# Designing an antibody Fv against a thiamine-binding protein domain

The target is a thiamine-binding protein domain-containing protein from the PVC group.

Target sequence: MIIQAEVSFYPLRTEAVGIEVNRFLTSLRQSGLQVQTGSMSSRITGELAEVFAALTDAFSEVAVHSEGVLVVKASNACPPAGD

Starting antibody, numbered sequentially along each chain: VH: QVQLVQSGAEVKKPGSSVKVSCKASGGDFTSYNLGWVRQAPGQGLEWVGSVNTFTGRPNYARKFQGRVTITADKSSNIAYMELTSLRFEDTAVYYCARYEQIINEEEQKYYQGPMAVWGQGTTVTVSS VL: QSALTQPPSASGSPGQSVTISCTGTYNDIGYNNYVSWYQQHAGKVPKLMIFEVSKRPSGVPDRFSGSKSGNTASLTVSGLQAEDEADYYCSSRISSSRKYVFGGGTKLTVL

Computed backbone of the complex, before any changes:
């Protein structure tokens, strides 16, 4: 099942916000899935299990260093054309 | 620059297992993913699977699911491919290769690209 | 058995142009999947010649070009030279699953 997910990661109680966001994005970008980075969020498209595996890995990577909030909006409706 | 050096040739009996290694040098091992491709004698290239060298997460071709295990050891910069329950048709040269990370700056898209750097190959022969 | 279909062979004389096709399904080629082409001389490892449908890595001559229309990708070798005699494989990256598929290969003979 192909899904699209819009994701945002918000580090908490740290002055190193940019470093932790970049650590999350670096892990996500190496997942092998296509990642499109926007100004406020990132978009990922792929098989359901593959998308959530990539999110699990990216969150786990930052959780070693900081607390944070991961927000995920996932849909199986109307996959984007021409991606 | 990245170089990939693979372990030597193996001769195996049907039903046994083989584990091929791929040592990476000349770069940051965890900054790129590795794939495995095989080629049976006189035949074409066949994708076996890949591993995320940063997380250790593998991805397998459906044909090999259940028989293949692909791993990465960050401490030694070595990736491994293990194939179990060997059959005669598993006789092939097995290549490891490095994926390129592609950035499309116009669309701010990041994705895994082609295999640009290849190991020398490891011949695995399955015979009785 | 290959997910992508290539002609088993192609040939041309020195100086001519040859086009090798690579046909798959909409999900394998026709969707916005990137196609790559690999050259393999006998006894050698594969070498990347084209990626992202039509881009050449540094060091690949511009007489190698790639294109895609519908469910078919094409590699064109112009100004054919003796050293172009090799096997050529297309490959598609399936963007949704991180999986790769290869064509069956085309043996290019320079006459």
């Amino acid at each position: 099942m192909i899904i699209q997910a819009e994701v945002s990661f918000y580090p908490l109680r740290t002055e190193a916000v940019g470093i932790e966001v970049n650590r999350f994005l670096t892990s996500l970008r190496q997942s092998g899935l296509q990642v499109q980075t926007g100004s406020m969020s990132s978009r990922i498209t792929g098989e359901l299990a593959e998308v959530f595996a990539a999110l699990t890995d990216a969150f786990s990577e930052v959780a070693v260093h900081s607390e944070g909030v991961l927000v995920v909006k996932a849909s199986n409706a109307c996959p984007p054309a021409g991606d | 620059q990245v170089q990939l050096v693979q372990s030597g040739a193996e001769v195996k009996k049907p039903g046994s297992s083989v584990k091929v290694s791929c040592k990476a040098s000349g770069g940051d091992f965890t900054s790129y993913n590795l794939g495995w491709v095989r080629q049976a004698p006189g035949q074409g290239l066949e994708w076996v699977g890949s591993v995320n060298t940063f997380t250790g997460r593998p991805n397998y071709a459906r044909k090999f699911q259940g028989r293949v295990t692909i791993t990465a050891d960050k401490s030694s910069n070595i990736a491994y491919m293990e194939l179990t329950s060997l059959r005669f048709e598993d006789t092939a040269v097995y290549y490891c290769a490095r994926y390129e990370q592609i950035i499309n700056e116009e669309e701010q898209k990041y994705y895994q690209g082609p295999m640009a750097v290849w190991g020398q190959g490891t011949t695995v022969t399955v015979s009785s | 058995q290959s997910a992508l279909t290539q002609p088993p062979s192609a040939s041309g004389s020195p100086g001519q142009s040859v086009t090798i096709s690579c046909t798959g399904t909409y999900n394998d080629i026709g969707y916005n999947n990137y196609v790559s082409w690999y050259q393999q001389h006998a006894g050698k490892v594969p070498k990347l010649m084209i990626f992202e449908v039509s881009k050449r890595p540094s060091g690949v001559p511009d007489r190698f070009s790639g294109s895609k229309s519908g469910n078919t990708a094409s590699l064109t070798v112009s100004g054919l030279q003796a050293e172009d005699e090799a096997d050529y494989y297309c490959s598609s990256r399936i963007s949704s699953s991180r999986k790769y598929v290869f064509g069956g290969g085309t043996k290019l003979t320079v006459l």

All structures and binding effects described here are model predictions, not experimental findings.

## 1. Heavy-chain Gln108 and light-chain Ser96

Does a mutant with lysine in place of heavy-chain Gln108 and proline in place of light-chain Ser96 bind better or worse than the starting design? Worse; predicted binding drops.

Both original residues pair their backbones with the target's, at Thr37 and Glu47 respectively. Proline lacks a backbone NH and could disrupt such pairing, but the mutant cannot be placed reliably, and either mutation may be responsible.

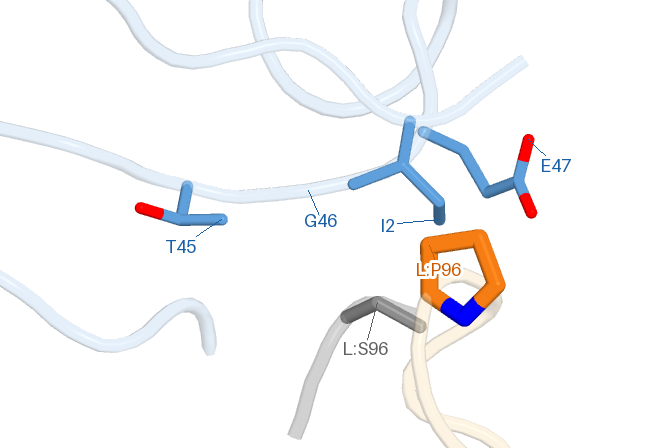
Proline (orange) in place of light-chain Ser96 (gray) is laid onto the earlier pose beside target Gly46 and Glu47 (blue). Here and below, any dashes link polar atoms that lie close in one sampled model; the text counts only contacts that most of the models share.

## 2. Heavy-chain Asn33

Is proline in place of heavy-chain Asn33 favorable or unfavorable for binding? Unfavorable, the model predicts.

This CDR-H1 asparagine hydrogen-bonds to both the backbone and side chain of target Gln30. Proline's side chain can do neither, a plausible cause, although the mutant's binding geometry is uncertain.

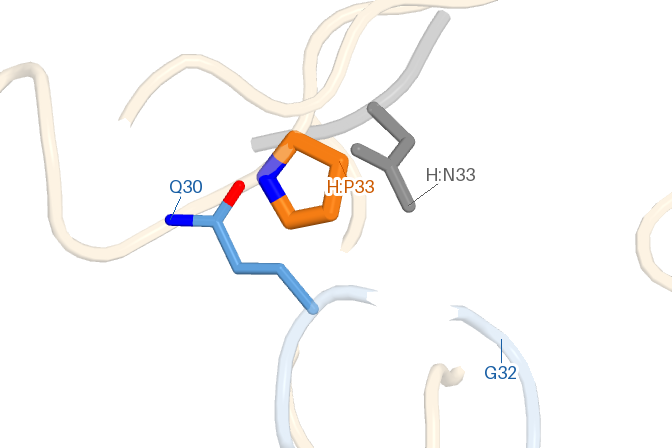
Proline in place of heavy-chain Asn33 appears with target Gln30 and Gly32.

## 3. Light-chain Ser96

Would histidine in place of light-chain Ser96 be preferred for engaging the target? Yes, it is predicted to bind better and becomes the current lead.

This CDR-L3 position keeps its backbone hydrogen bond with target Glu47, while its packing shifts from target Gly46 to Ile2 and Thr45. The ring probably reaches surface that serine cannot. Light-chain Tyr31 also gains contacts with target Ala81 and Gly82.

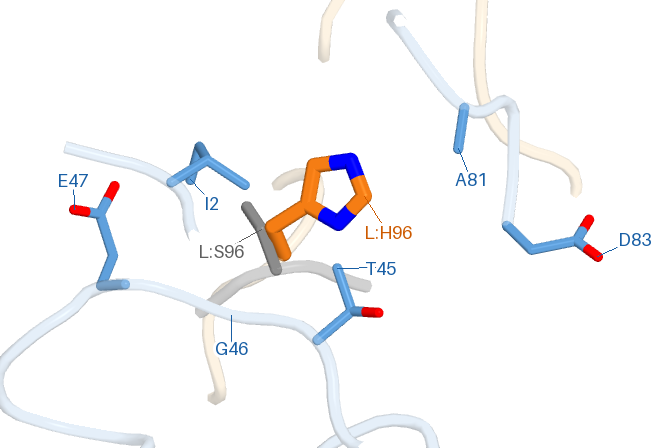
Histidine in place of light-chain Ser96 appears with target Ile2, Thr45 and Glu47.

## 4. Heavy-chain Gln108 and light-chain Asn33

Do tyrosine in place of heavy-chain Gln108 and leucine in place of light-chain Asn33 improve recognition? No, modelled recognition worsens.

The tyrosine preserves the backbone bond and packing with target Thr37, and the leucine, like the asparagine, only grazes target Asp83. Light-chain Tyr31 loses a hydrogen bond to the backbone of target Pro80, which may contribute.

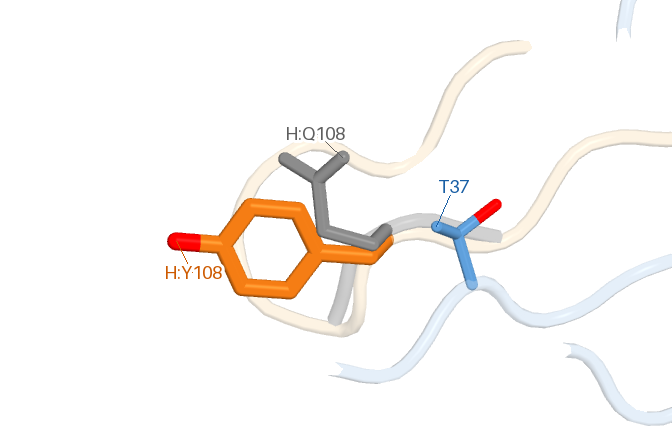
Tyrosine in place of heavy-chain Gln108 appears with target Thr37.

## 5. Light-chain Tyr31

Imagine the current lead with tryptophan in place of light-chain Tyr31. How would its affinity compare? Predicted affinity is roughly unchanged, so tyrosine stays.

The CDR-L1 tyrosine lies against target Pro80, Ala81 and Gly82, hydrogen-bonding to the backbone of the first two. Tryptophan only brushes this tail, suggesting that those bonds add little or are offset by a new contact between light-chain His96 and target Pro80.

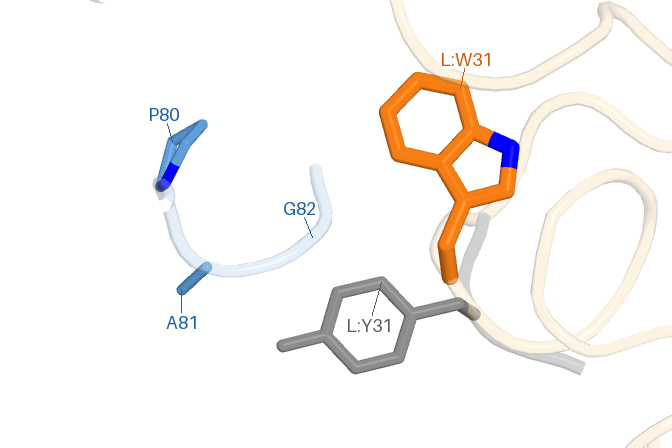
Tryptophan in place of light-chain Tyr31 appears with target Pro80, Ala81 and Gly82.

## 6. Heavy-chain Ser31 and light-chain Ser97

If you ordered a mutant with tyrosine in place of heavy-chain Ser31 and glycine in place of light-chain Ser97, should you expect better or worse binding? Far worse, by prediction.

Both positions make only marginal contact before and after. Elsewhere, light-chain Tyr31 and Tyr34 lose hydrogen bonds to target Ala81 and Gln34. Glycine might loosen CDR-L3, or tyrosine might crowd CDR-H1, but the contacts do not settle it.

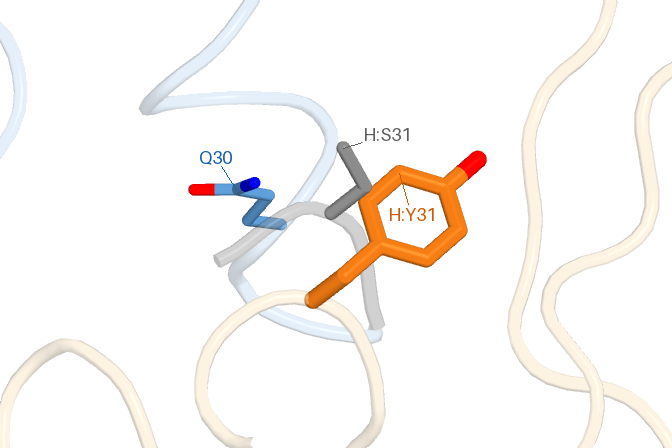
Tyrosine in place of heavy-chain Ser31 appears with target Gln30.

## 7. Heavy-chain Phe54

Is leucine in place of heavy-chain Phe54 favorable or unfavorable? Favorable for predicted binding, and this mutant becomes the current lead.

In CDR-H2, phenylalanine rests against target Glu61, whereas leucine rests against target Ser27. A smaller, branched hydrophobic side chain may fit this helical surface better than a flat ring.

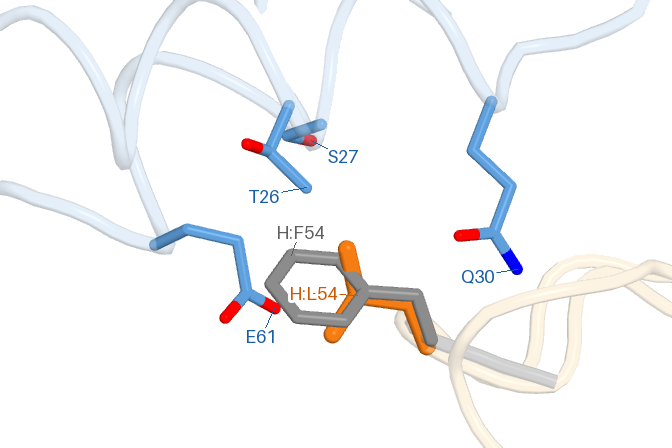
Leucine in place of heavy-chain Phe54 appears with target Ser27 and Glu61.

## 8. Heavy-chain Asn33 and Leu54

Would a heavy chain with histidine in place of Asn33 and serine in place of Leu54 be preferred? No, the current lead is predicted to bind far better.

Histidine keeps the bond to the backbone of target Gln30 but loses the one to its side chain, and serine gives up the packing against target Ser27. Heavy-chain Thr30 and Thr53 also lose their bonds to target Gln30. Unravelling this network probably matters, though each mutation's share is unknown.

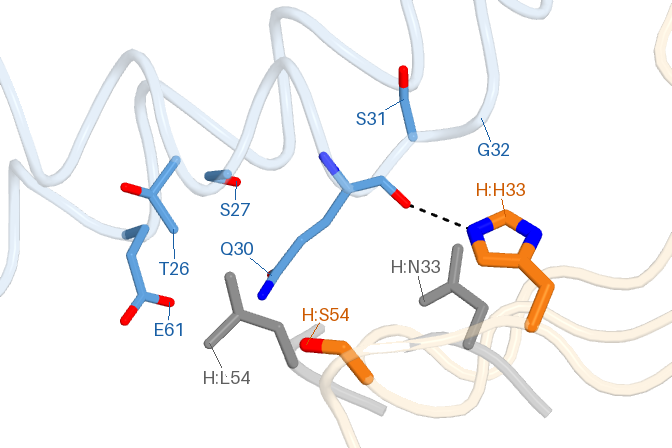
Histidine and serine in place of heavy-chain Asn33 and Leu54 appear with target Ser27 and Gln30.

## 9. Light-chain Arg98

Does histidine in place of light-chain Arg98 improve recognition? No; predicted recognition is about the same.

Both side chains sit against target Gly32 and Leu33. Histidine trades the salt bridge with target Glu50 for hydrogen bonds to that residue and to the backbone of target Ser31, apparently an even exchange.

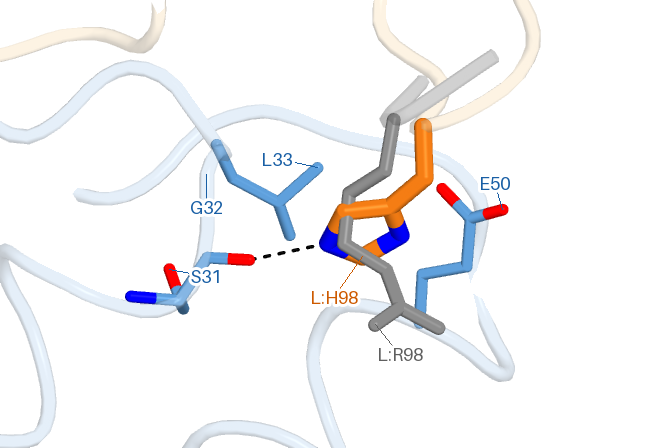
Histidine in place of light-chain Arg98 appears with target Ser31, Gly32, Leu33 and Glu50.

## 10. Heavy-chain Gln108 and light-chain Tyr31

Picture aspartate in place of heavy-chain Gln108 and tryptophan in place of light-chain Tyr31. How would affinity compare? Computed affinity is comparable to the current lead's.

Aspartate keeps the packing and backbone bond with target Thr37, a bond that needs no glutamine side chain. Both aromatics merely skim the target's tail here. Light-chain His96 loses its backbone bond with target Glu47 at no evident net cost.

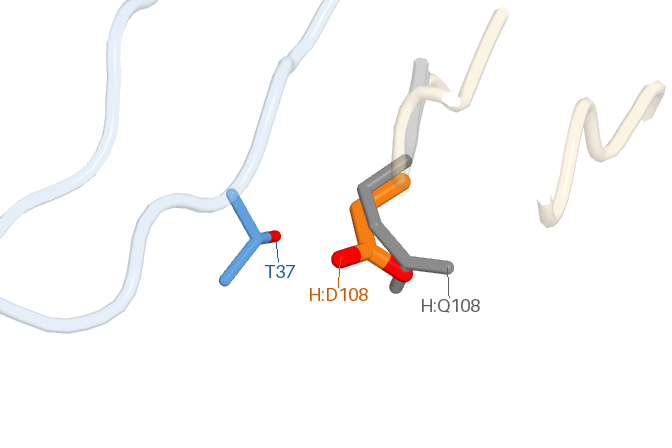
Aspartate in place of heavy-chain Gln108 appears with target Thr37.

## 11. Heavy-chain Gln112 and light-chain Ser97

Does a mutant with serine in place of heavy-chain Gln112 and methionine in place of light-chain Ser97 bind better or worse? Neither; it is predicted to bind about the same.

The shorter serine largely withdraws from target Gly32, while methionine reaches target Glu47 from a position that had no stable contact. Loss and gain may cancel.

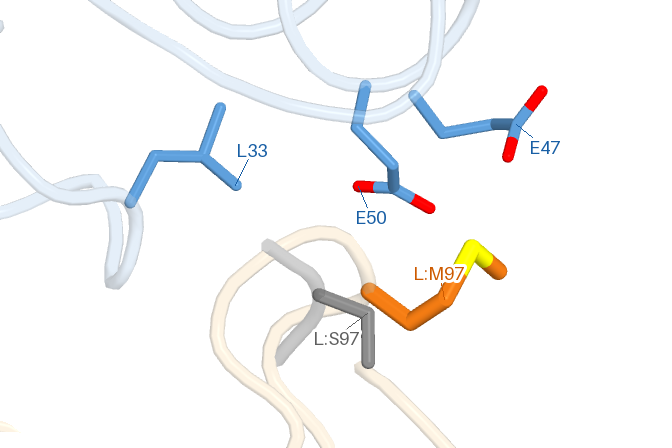
Methionine in place of light-chain Ser97 appears with target Leu33, Glu47 and Glu50.

## 12. Heavy-chain Ser31

Is aspartate in place of heavy-chain Ser31 favorable or unfavorable? Neither; it looks neutral in the model.

Both residues hardly reach target Gln30, so the added charge seems to have little to interact with.

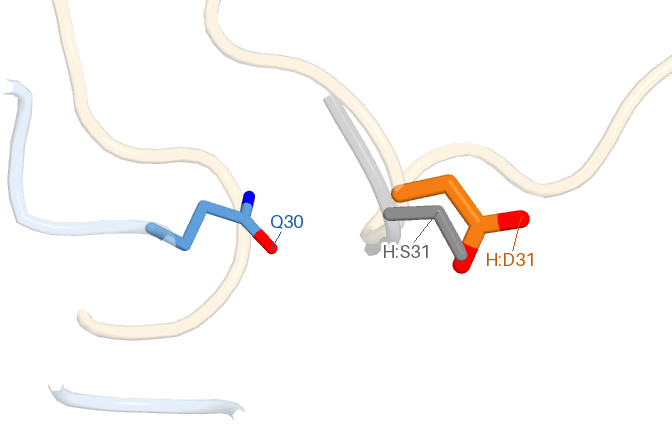
Aspartate in place of heavy-chain Ser31 appears with target Gln30.

## 13. Heavy-chain Tyr111

Would histidine in place of heavy-chain Tyr111 be preferred over the current lead? No; neither is expected to bind better.

Either ring lies against target Gln34, suggesting that this CDR-H3 contact does not require tyrosine's size or hydroxyl.

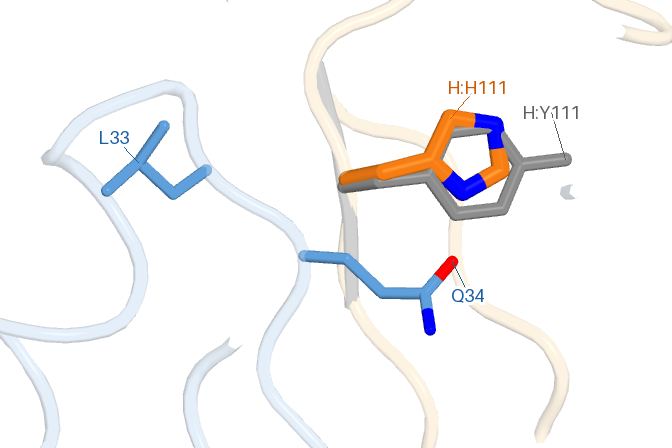
Histidine in place of heavy-chain Tyr111 appears with target Leu33 and Gln34.

## 14. Light-chain Tyr31 and Tyr34

Does a light chain with tryptophan in place of Tyr31 and phenylalanine in place of Tyr34 improve recognition? No; modelled recognition is essentially unaffected.

Tryptophan turns a glancing contact with the tail into packing against target Gly82. Phenylalanine, lacking a hydroxyl, loses the hydrogen bond to target Gln34. These effects may be small or offsetting.

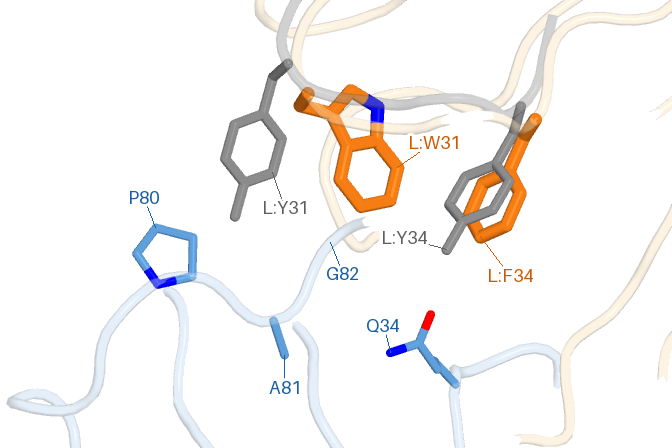
Tryptophan and phenylalanine in place of light-chain Tyr31 and Tyr34 appear with target Gln34 and Gly82.

## 15. Heavy-chain Ser31 and Asn52

Imagine a heavy chain with isoleucine in place of Ser31 and histidine in place of Asn52. How would affinity compare? Predicted affinity is far lower.

Isoleucine, like serine, scarcely meets target Gln30. The asparagine bonds to that residue's backbone, whereas histidine packs against it and bonds to the backbone of target Ser27 instead. The original bond may be important, but isoleucine could also contribute to the drop.

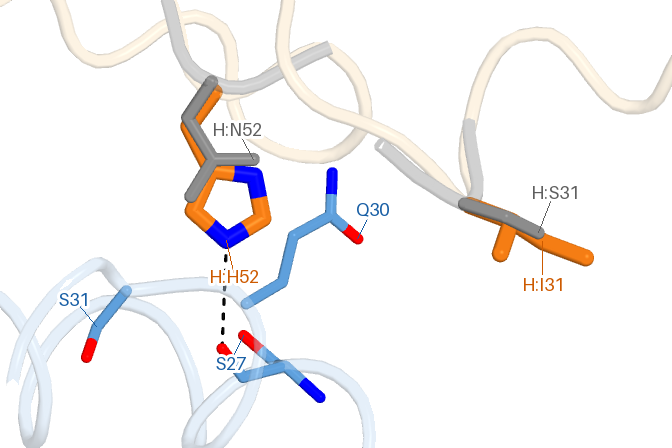
Isoleucine and histidine in place of heavy-chain Ser31 and Asn52 appear with target Ser27 and Gln30.

## 16. Heavy-chain Tyr32 and Asn59

If you ordered a heavy chain with lysine in place of Tyr32 and glutamate in place of Asn59, should you expect better or worse binding? Better; predicted binding improves, and both mutations join the current lead.

The contacts do not explain this. Lysine, like tyrosine, only grazes target Gln30. The asparagine had no lasting contact, and glutamate sits near target Glu50, where like charges would ordinarily repel. Neither mutation can be credited alone.

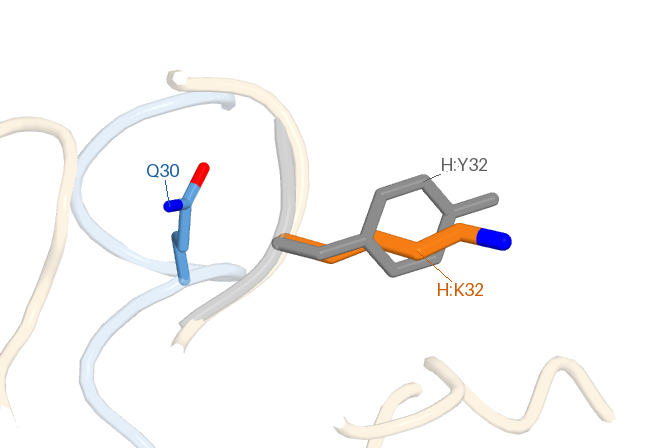
Lysine in place of heavy-chain Tyr32 appears with target Gln30.

## 17. Light-chain Ser97

Is threonine in place of light-chain Ser97 favorable or unfavorable? Neither; the prediction is neutral.

Both residues just brush target Gly32 and Leu33, so the extra methyl group seems to add little.

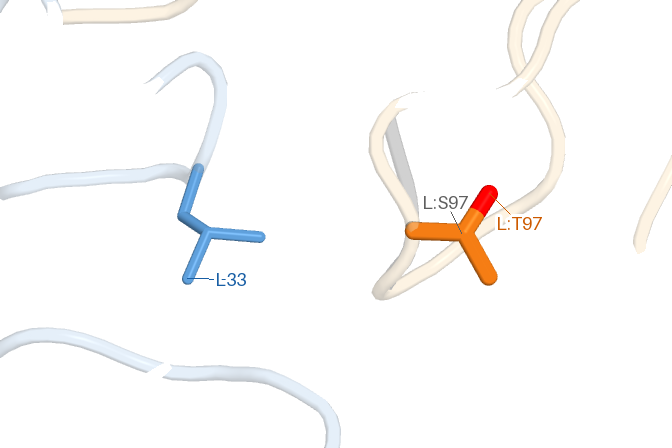
Threonine in place of light-chain Ser97 appears with target Leu33.

## 18. Light-chain Tyr34

Would asparagine in place of light-chain Tyr34 be preferred? No; the two designs are predicted to bind similarly.

Asparagine loses most of the ring's contact with target Asp83, but heavy-chain Tyr111 and light-chain Asn32 now pack there, perhaps compensating.

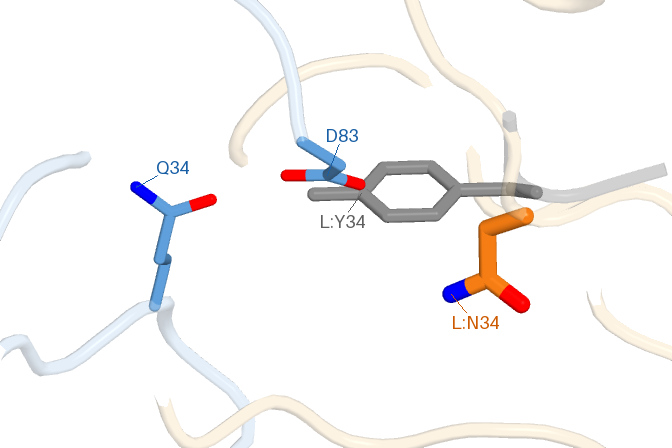
Asparagine in place of light-chain Tyr34 appears with target Gln34 and Asp83.

## What this target wants from a binder

The best design has histidine in place of light-chain Ser96 and, in the heavy chain, lysine in place of Tyr32, leucine in place of Phe54 and glutamate in place of Asn59. It is predicted to bind far better than the starting design, with a confidently modelled interface.

Final sequence: VH: QVQLVQSGAEVKKPGSSVKVSCKASGGDFTSKNLGWVRQAPGQGLEWVGSVNTLTGRPEYARKFQGRVTITADKSSNIAYMELTSLRFEDTAVYYCARYEQIINEEEQKYYQGPMAVWGQGTTVTVSS VL: QSALTQPPSASGSPGQSVTISCTGTYNDIGYNNYVSWYQQHAGKVPKLMIFEVSKRPSGVPDRFSGSKSGNTASLTVSGLQAEDEADYYCSSRISHSRKYVFGGGTKLTVL

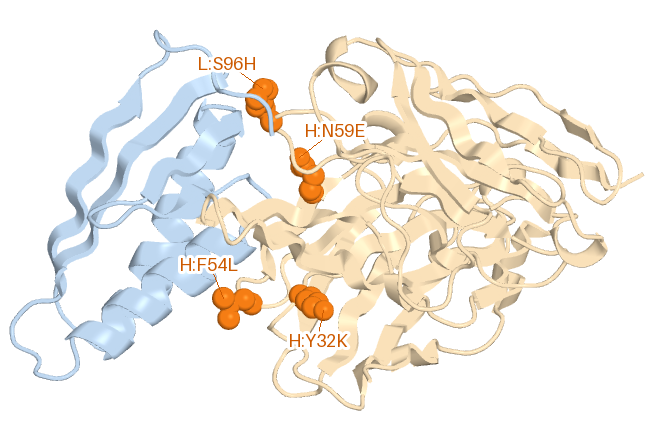
The final complex shows the target in pale blue, the binder in pale orange and the mutated side chains as orange spheres.

The predictions favor an intact hydrogen-bond network around target Gln30, supplied by heavy-chain Thr30, Asn33, Asn52 and Thr53, all short and polar. Heavy-chain Gln108 and Tyr110 pair their backbones with the target strand at Thr37 and Val35, and heavy-chain Arg57 forms a salt bridge with target Asp57, although no mutant tests that tyrosine or arginine.

Around this core, the predictions favor leucine at heavy-chain 54, histidine at light-chain 96, and heavy-chain Lys32 and Glu59 as a pair. Light-chain 98 accepts arginine or histidine facing target Glu50, and heavy-chain 111 accepts tyrosine or histidine. Contacts with the target's tail appear adaptable.

They disfavor proline at heavy-chain 33. On the less direct evidence of paired mutations, they also argue against histidine at heavy-chain 33 or 52, serine at heavy-chain 54, bulky hydrophobic residues at heavy-chain 31, proline at light-chain 96 and glycine at light-chain 97.